Side-chain recognition between a minibinder and Protein C10

The target is Protein C10 from Pancrustacea, or possibly one domain of it. Its site combines a largely nonpolar helical surface with charged edges and neighboring loops.

Target sequence: MNDCVLRFDAEKAREACTEILAALSQPGNAERLARARELAGTDMVKVMREVFPIVTQIQLEVIQRFGFPGDGEGAAQFLQLVRSLEKEDGEVGRLSDQVRAHFLPPMTAPIHSIPASSTPQCNGASQP

Starting sequence of the 70-residue minibinder: QSESWVIYAFEFLADVFFRDGKLYLPPVKRPEEFERYLEAIIRNEGYSEKLREAARRALEIFRAALRAAQ

Co-folded model of the target and the binder:
């Protein structure tokens, strides 16, 4: 089991992300997600309660075929490997961005990026 | 939901808000309500340290994104 995960490369990551996106677009899944998004709107607590479980379950059903455990630990392993691989493969990055967008409120407003100079560092706002 | 699913959700959420040295803030109504939700998890000793730590990291990044957006 771990050996299959250890051989998870950029090609496999592109395949997995592509299959996740296809699964999310299947009519039954797309309808469930649309209903959940409508209920949640832009309330992040509701998004985590209503949208995240649906997207995560679909994601897990796909990545199990790539050797990941079928639980939250498997999802976390997948996330960590994809994050590492997207630094080396732009297509993995592009595909994973599309998957990430399905966890967010509907595309009624763009996500705003903020310059790195204002990110949490040991210098300030991130300190307790 | 099981603990591992919630931990994953918070780790993923932190990745949504902060990636490649950049902060991202999705359109969020009543951000104070989400902050209180995470704070309640962090303060609940009935949850494991791993879960509370994941929530703490998510909260720190969310607050940074809010400040940067102002």
């Amino acid at each position: 089991m771990n050996d299959c995960v250890l051989r998870f490369d950029a090609e496999k990551a592109r395949e997995a992300c592509t299959e996740i996106l296809a699964a999310l677009s299947q009519p039954g899944n797309a309808e469930r997600l649309a209903r959940a998004r409508e209920l949640a709107g832009t309330d992040m607590v509701k998004v985590m309660r209503e949208v995240f479980p649906i997207v995560t379950q679909i994601q897990l059903e796909v990545i199990q075929r790539f050797g990941f455990p079928g639980d939250g630990e498997g999802a976390a392993q997948f996330l960590q490997l994809v994050r590492s691989l997207e630094k080396e493969d732009g297509e993995v990055g592009r595909l994973s961005d599309q998957v990430r967008a399905h966890f967010l409120p509907p595309m009624t407003a763009p996500i705003h990026s903020i310059p790195a100079s204002s990110t949490p560092q040991c210098n300030g706002a991130s300190q307790p | 939901q099981s603990e591992s699913w919630v931990i994953y959700a918070f780790e993923f959420l932190a990745d949504v808000f902060f990636r490649d040295g950049k902060l991202y803030l999705p359109p969020v109504k009543r951000p104070e309500e989400f902050e209180r939700y995470l704070e309640a998890i962090i303060r609940n000793e009935g949850y494991s340290e791993k879960l509370r730590e994941a929530a703490r990291r998510a909260l720190e990044i969310f607050r940074a994104a809010l400040r940067a957006a102002q």

The binder's first helix lies along target M48, F52, T56, L79 and F103 and reaches the basic pair R83 and R100. The following loop and second helix meet target T42 to V45, and the loop also touches the stretch around target I111.

All structures and effects described here are computed rather than measured, each effect coming from a comparison of predicted interfaces. Every variant changes the best binder so far, called the incumbent.

1. Q1M/F18Y ranks about level with the starting design. Both positions lie in binder loops at the fringe of the interface. Methionine grazes target P53 as glutamine does, and Y18 only brushes target I114, where F18 has no steady contact. Neither change is kept.

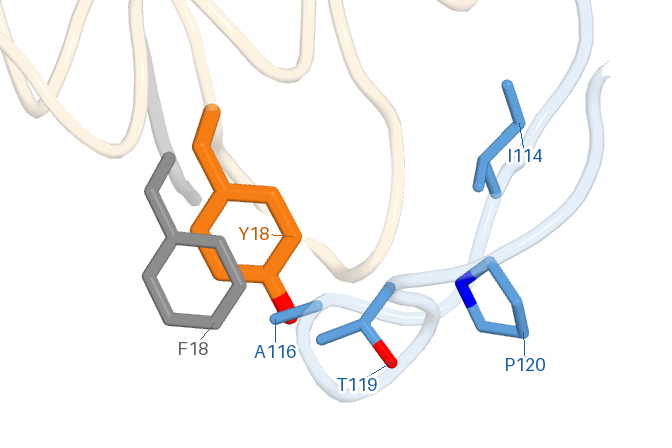
F18Y is shown with target I114, T119 and P120, the old side chain in gray, the new in orange and target residues in blue. Throughout, dashed lines are the polar contacts of just the one model drawn; the description keeps to bonds found in a majority of the models.

2. Q1M alone leaves predicted affinity essentially unchanged. The binder's first residue exchanges a glancing contact with target P53 for one with M48, apparently too little burial for a nonpolar side chain to matter. The starting design remains the incumbent.

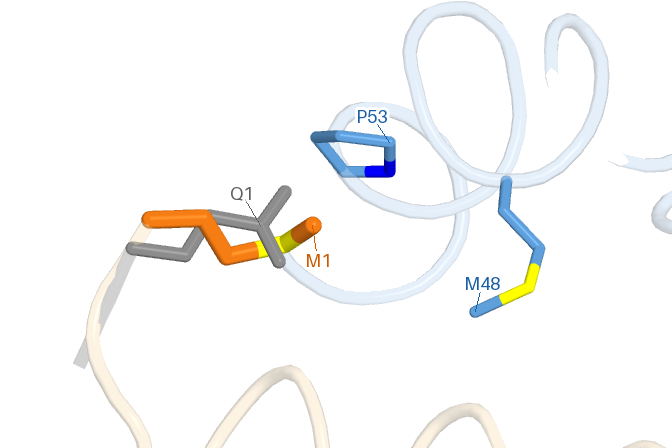
Q1M is shown with target M48 and P53.

3. W5E is expected to be a far stronger binder. In the first helix, tryptophan rests against target T56, Q57, L60 and D71, whereas glutamate only skims L60 and G72. Lost packing does not itself explain the gain; possibly the bulky indole keeps the helix from seating well. This variant becomes the incumbent.

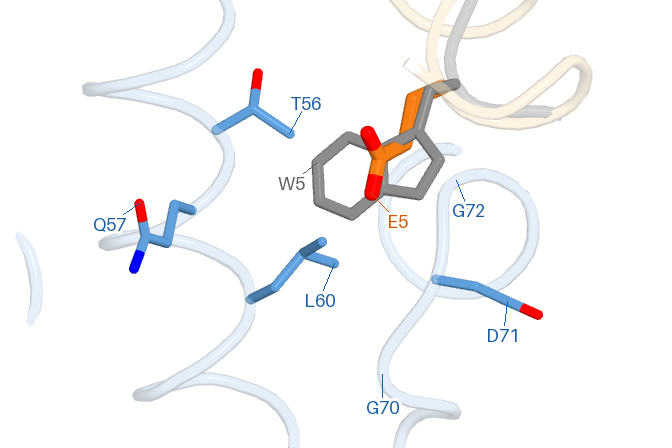
W5E is shown with target T56, Q57, L60, D71 and G72.

4. S4L ranks lower and is dropped. In the incumbent, this first-helix serine sits against target G72 and hydrogen-bonds to its backbone. Leucine keeps the contact but cannot make the bond, a loss that seems to outweigh new packing between binder L13 and target M44.

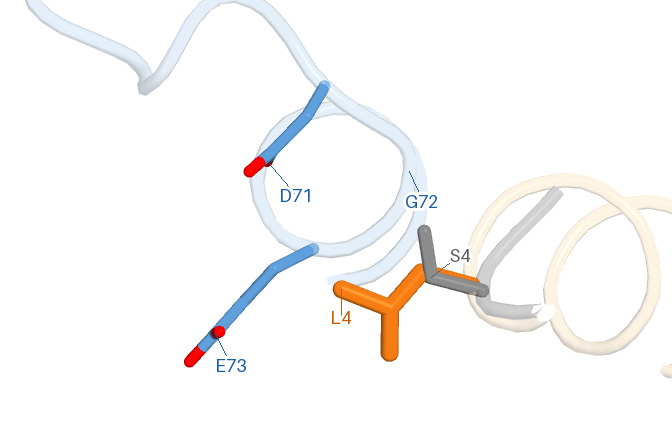
S4L is shown with target D71, G72 and E73.

5. With Y24F/V28L, predicted affinity rises. In the binder loop, Y24 scarcely reaches target I111, while F24 settles against P110, a good partner for an aromatic ring. L28 retains valine's contact with target M44, which binder L13 now also meets. Better nonpolar packing is a plausible cause, though neither change can be credited alone. Both are carried forward.

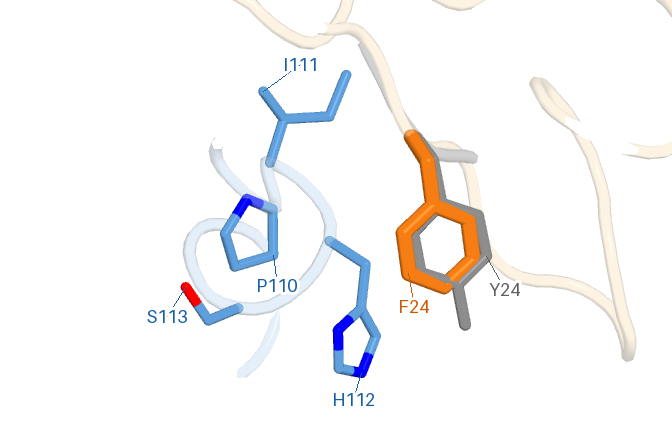
Y24F is shown with target P110, I111, H112 and S113.

6. F10L/F12S is predicted to impair binding and is not kept. In the first helix, L10 preserves the contact with target M48. F12, however, lies among target F52, L79, R100 and F103, and serine reaches only F103. Binder S4 also loses its hydrogen bond, and Y8 some packing. Emptying the space around position 12 is the likelier cause, but the pair does not isolate it.

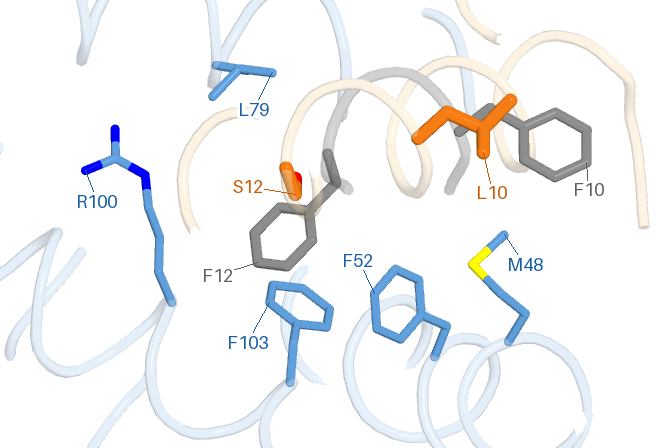
F10L and F12S are shown with target M48, F52, L79, R100 and F103.

7. F12Y is disfavored by the calculation. Tyrosine still meets target L79, R100 and F103 but loses F52. The added hydroxyl probably fits poorly in these mostly nonpolar surroundings, so an aromatic ring alone appears insufficient. F12 stays.

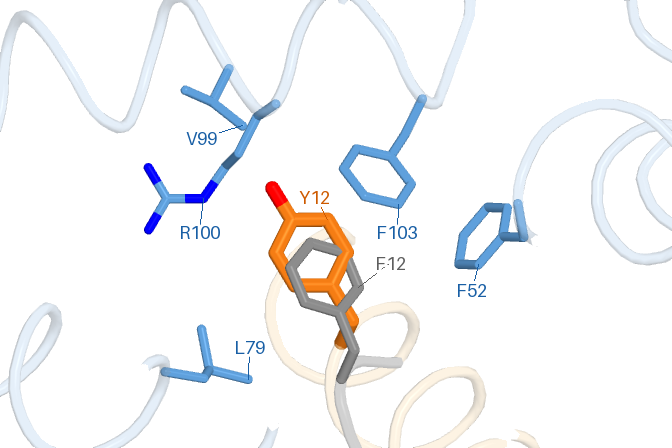
F12Y is shown with target F52, L79, R100 and F103.

8. F34P ranks far lower and is discarded. In the second helix, phenylalanine covers target M44 and M48. Proline touches M44 and V45 instead, and binder L13 loses M44, although binder Y37 picks up M48. Proline offers less surface and lacks a backbone amide hydrogen, so both poorer packing and altered helix geometry may contribute.

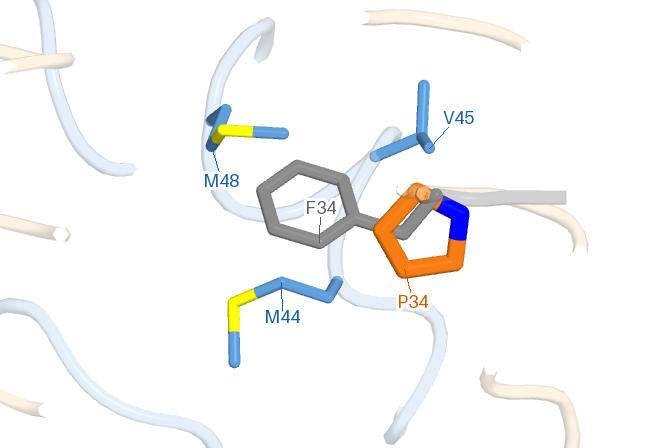
F34P is shown with target M44, V45 and M48.

9. K22Y/A65K makes no appreciable difference to predicted affinity. Loop residue K22 has no steady partner, whereas Y22 hydrogen-bonds to target D97. In the third helix, K65 gives up alanine's faint contact with target I111. The binder shifts, gaining a contact with target M44 and losing others at P53, R100 and T108. Gains and losses may cancel, and the incumbent stands.

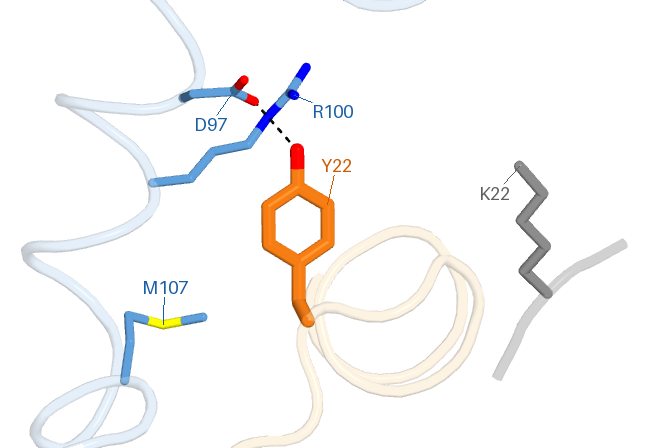
K22Y is shown with target D97, R100 and M107, the old binder overlaid on the new pose.

10. Y8L is expected to be a much weaker binder. From the first helix, tyrosine spans target T56, G72, A75, A76 and L79 and hydrogen-bonds to Q59. Leucine retains only T56 and A75, and binder S4 loses its packing against G72. The small glycine and alanines seem to leave room for a flat ring with a polar tip, which leucine cannot imitate. Y8 is retained.

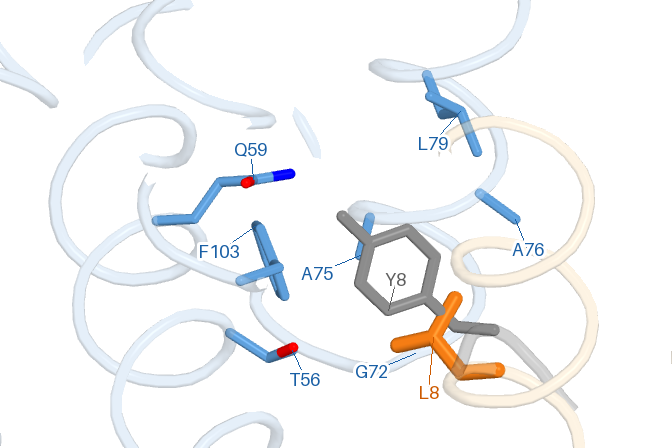
Y8L is shown with target T56, Q59, G72, A75, A76 and L79.

11. With S4A, predicted affinity falls. Alanine still touches target G72 but makes no hydrogen bond, and binder Y8 loses contact with G72 and A76. Since both a small and a large nonpolar replacement rank lower, the hydroxyl probably matters more than size. Serine stays.

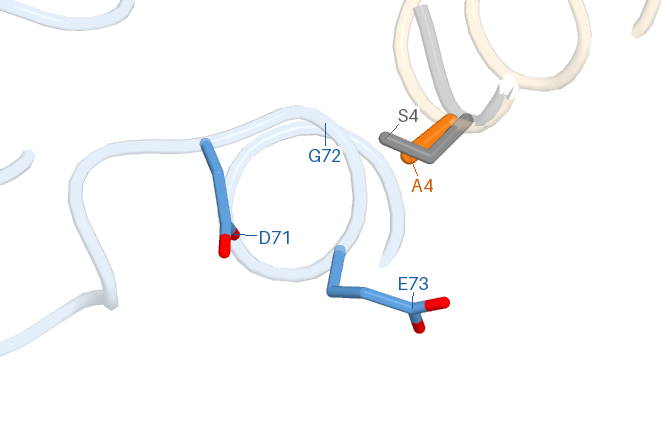
S4A is shown with target D71, G72 and E73.

12. D20W/L28D is strongly disfavored by the calculation and is dropped. In the binder loop, D20 lightly touches target R83, and tryptophan finds no lasting partner. D28 gives up leucine's packing against target M44 and brings a negative charge near D43. The pose moves, and binder K29 loses its backbone hydrogen bonds to target T42. Repulsion and lost packing at position 28 offer a reasonable explanation, though D20W may share the cost.

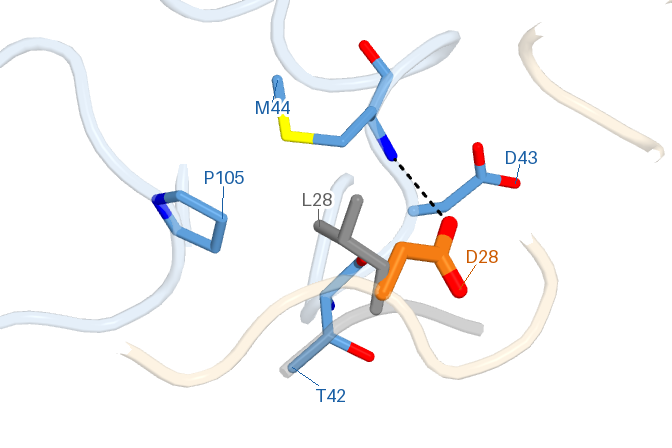
L28D is shown with target T42, D43, M44 and P105.

13. V16A is predicted to improve binding. Near the end of the first helix, valine presses against target R100 and L104, while alanine only grazes L104 and M107. New contacts appear elsewhere: binder F12 with target L104, F17 with M107, and K22 with P110, although binder P27 leaves T108. The smaller side chain may let its neighbors fit more closely. This variant becomes the incumbent.

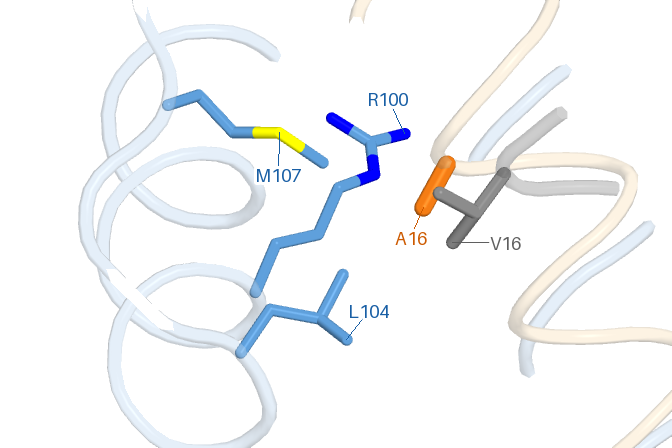
V16A is shown with target R100, L104 and M107.

14. With P26A, predicted affinity falls sharply. The loop proline nestles against target P105 and M107, whereas alanine holds no steady contact. The contacts gained with V16A vanish, and a new salt bridge from binder R19 to target E86 does not compensate. Proline, which is retained, probably supplies both nonpolar surface and a constraint on the loop's shape.

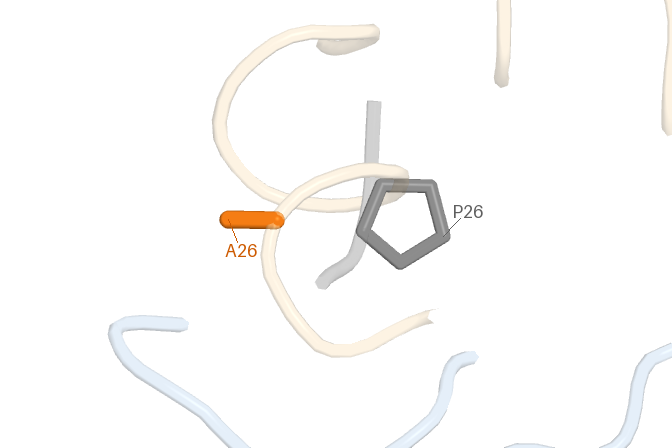
P26A is shown with the old binder overlaid on the new pose and no target residue near enough to draw.

15. P26K/Y37F ranks lower and is not kept. Lysine, like alanine, loses target P105 and M107, and the backbone hydrogen bond between binder L23 and target I111 disappears. In the second helix, F37 keeps tyrosine's contact with target V45 and adds M48. The result is consistent with a need for proline, but the separate effect of Y37F is unknown.

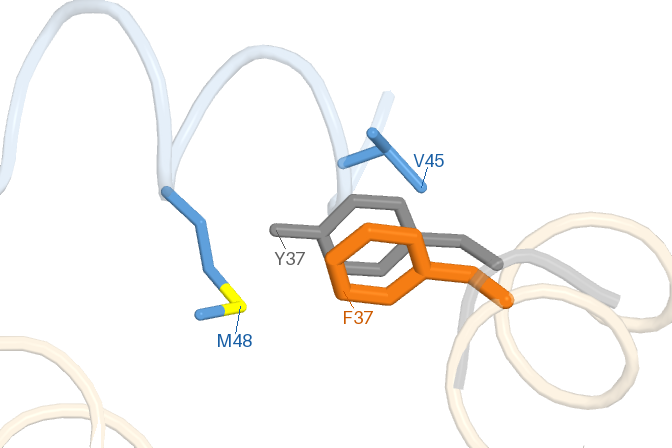
Y37F is shown with target V45 and M48.

16. Q1M, made on the present incumbent, ranks about the same. Glutamine has no steady contact here, while methionine lies against target F52 and P53, and binder L25 gains target I111. Packing by a presumably mobile chain end seems to add little, and the change is not adopted.

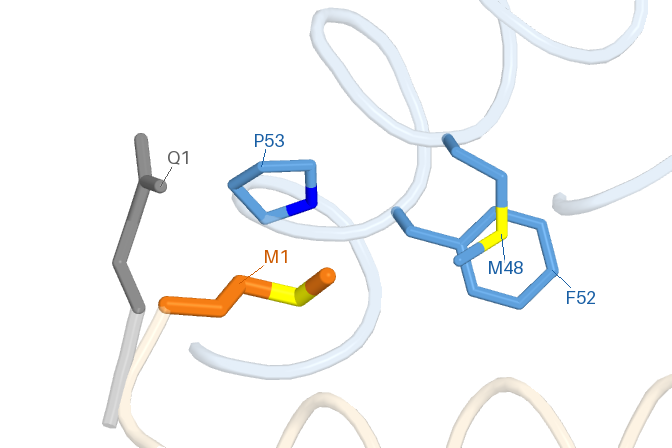
Q1M is shown with target M48, F52 and P53.

The best design is variant 13, which carries W5E/V16A/Y24F/V28L. It ranks far above the start, and its interface is predicted with confidence.

Final sequence: QSESEVIYAFEFLADAFFRDGKLFLPPLKRPEEFERYLEAIIRNEGYSEKLREAARRALEIFRAALRAAQ

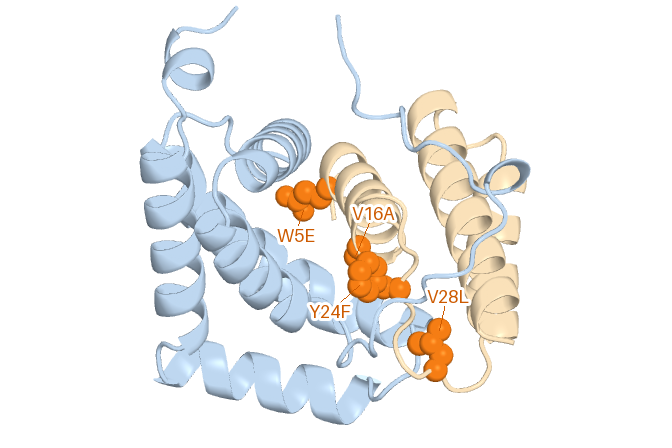
The whole final complex is shown with the target pale blue, the binder pale orange and the side chains that differ from the start as orange spheres.

The predictions favor a binder anchored by particular aromatic side chains: tyrosine at 8 to cover target A75 and A76 and bond to Q59, phenylalanine at 12 against F52 and F103, and phenylalanine at 34 over M44 and M48. They also favor serine at 4 for its bond to target G72 and proline at 26 against P105 and M107. Nonpolar F24 and L28, facing target P110 and M44, are favored as a pair.

More contact does not always rank higher: glutamate is preferred to tryptophan at binder position 5, and alanine to valine at 16, while the changes tried at 1, 18, 22 and 65 make little difference. The calculations argue against nonpolar replacements at 4, polar groups at 12, proline at 34, loss of the ring at 8 or 26 and, less certainly, an acidic residue at 28 beside target D43.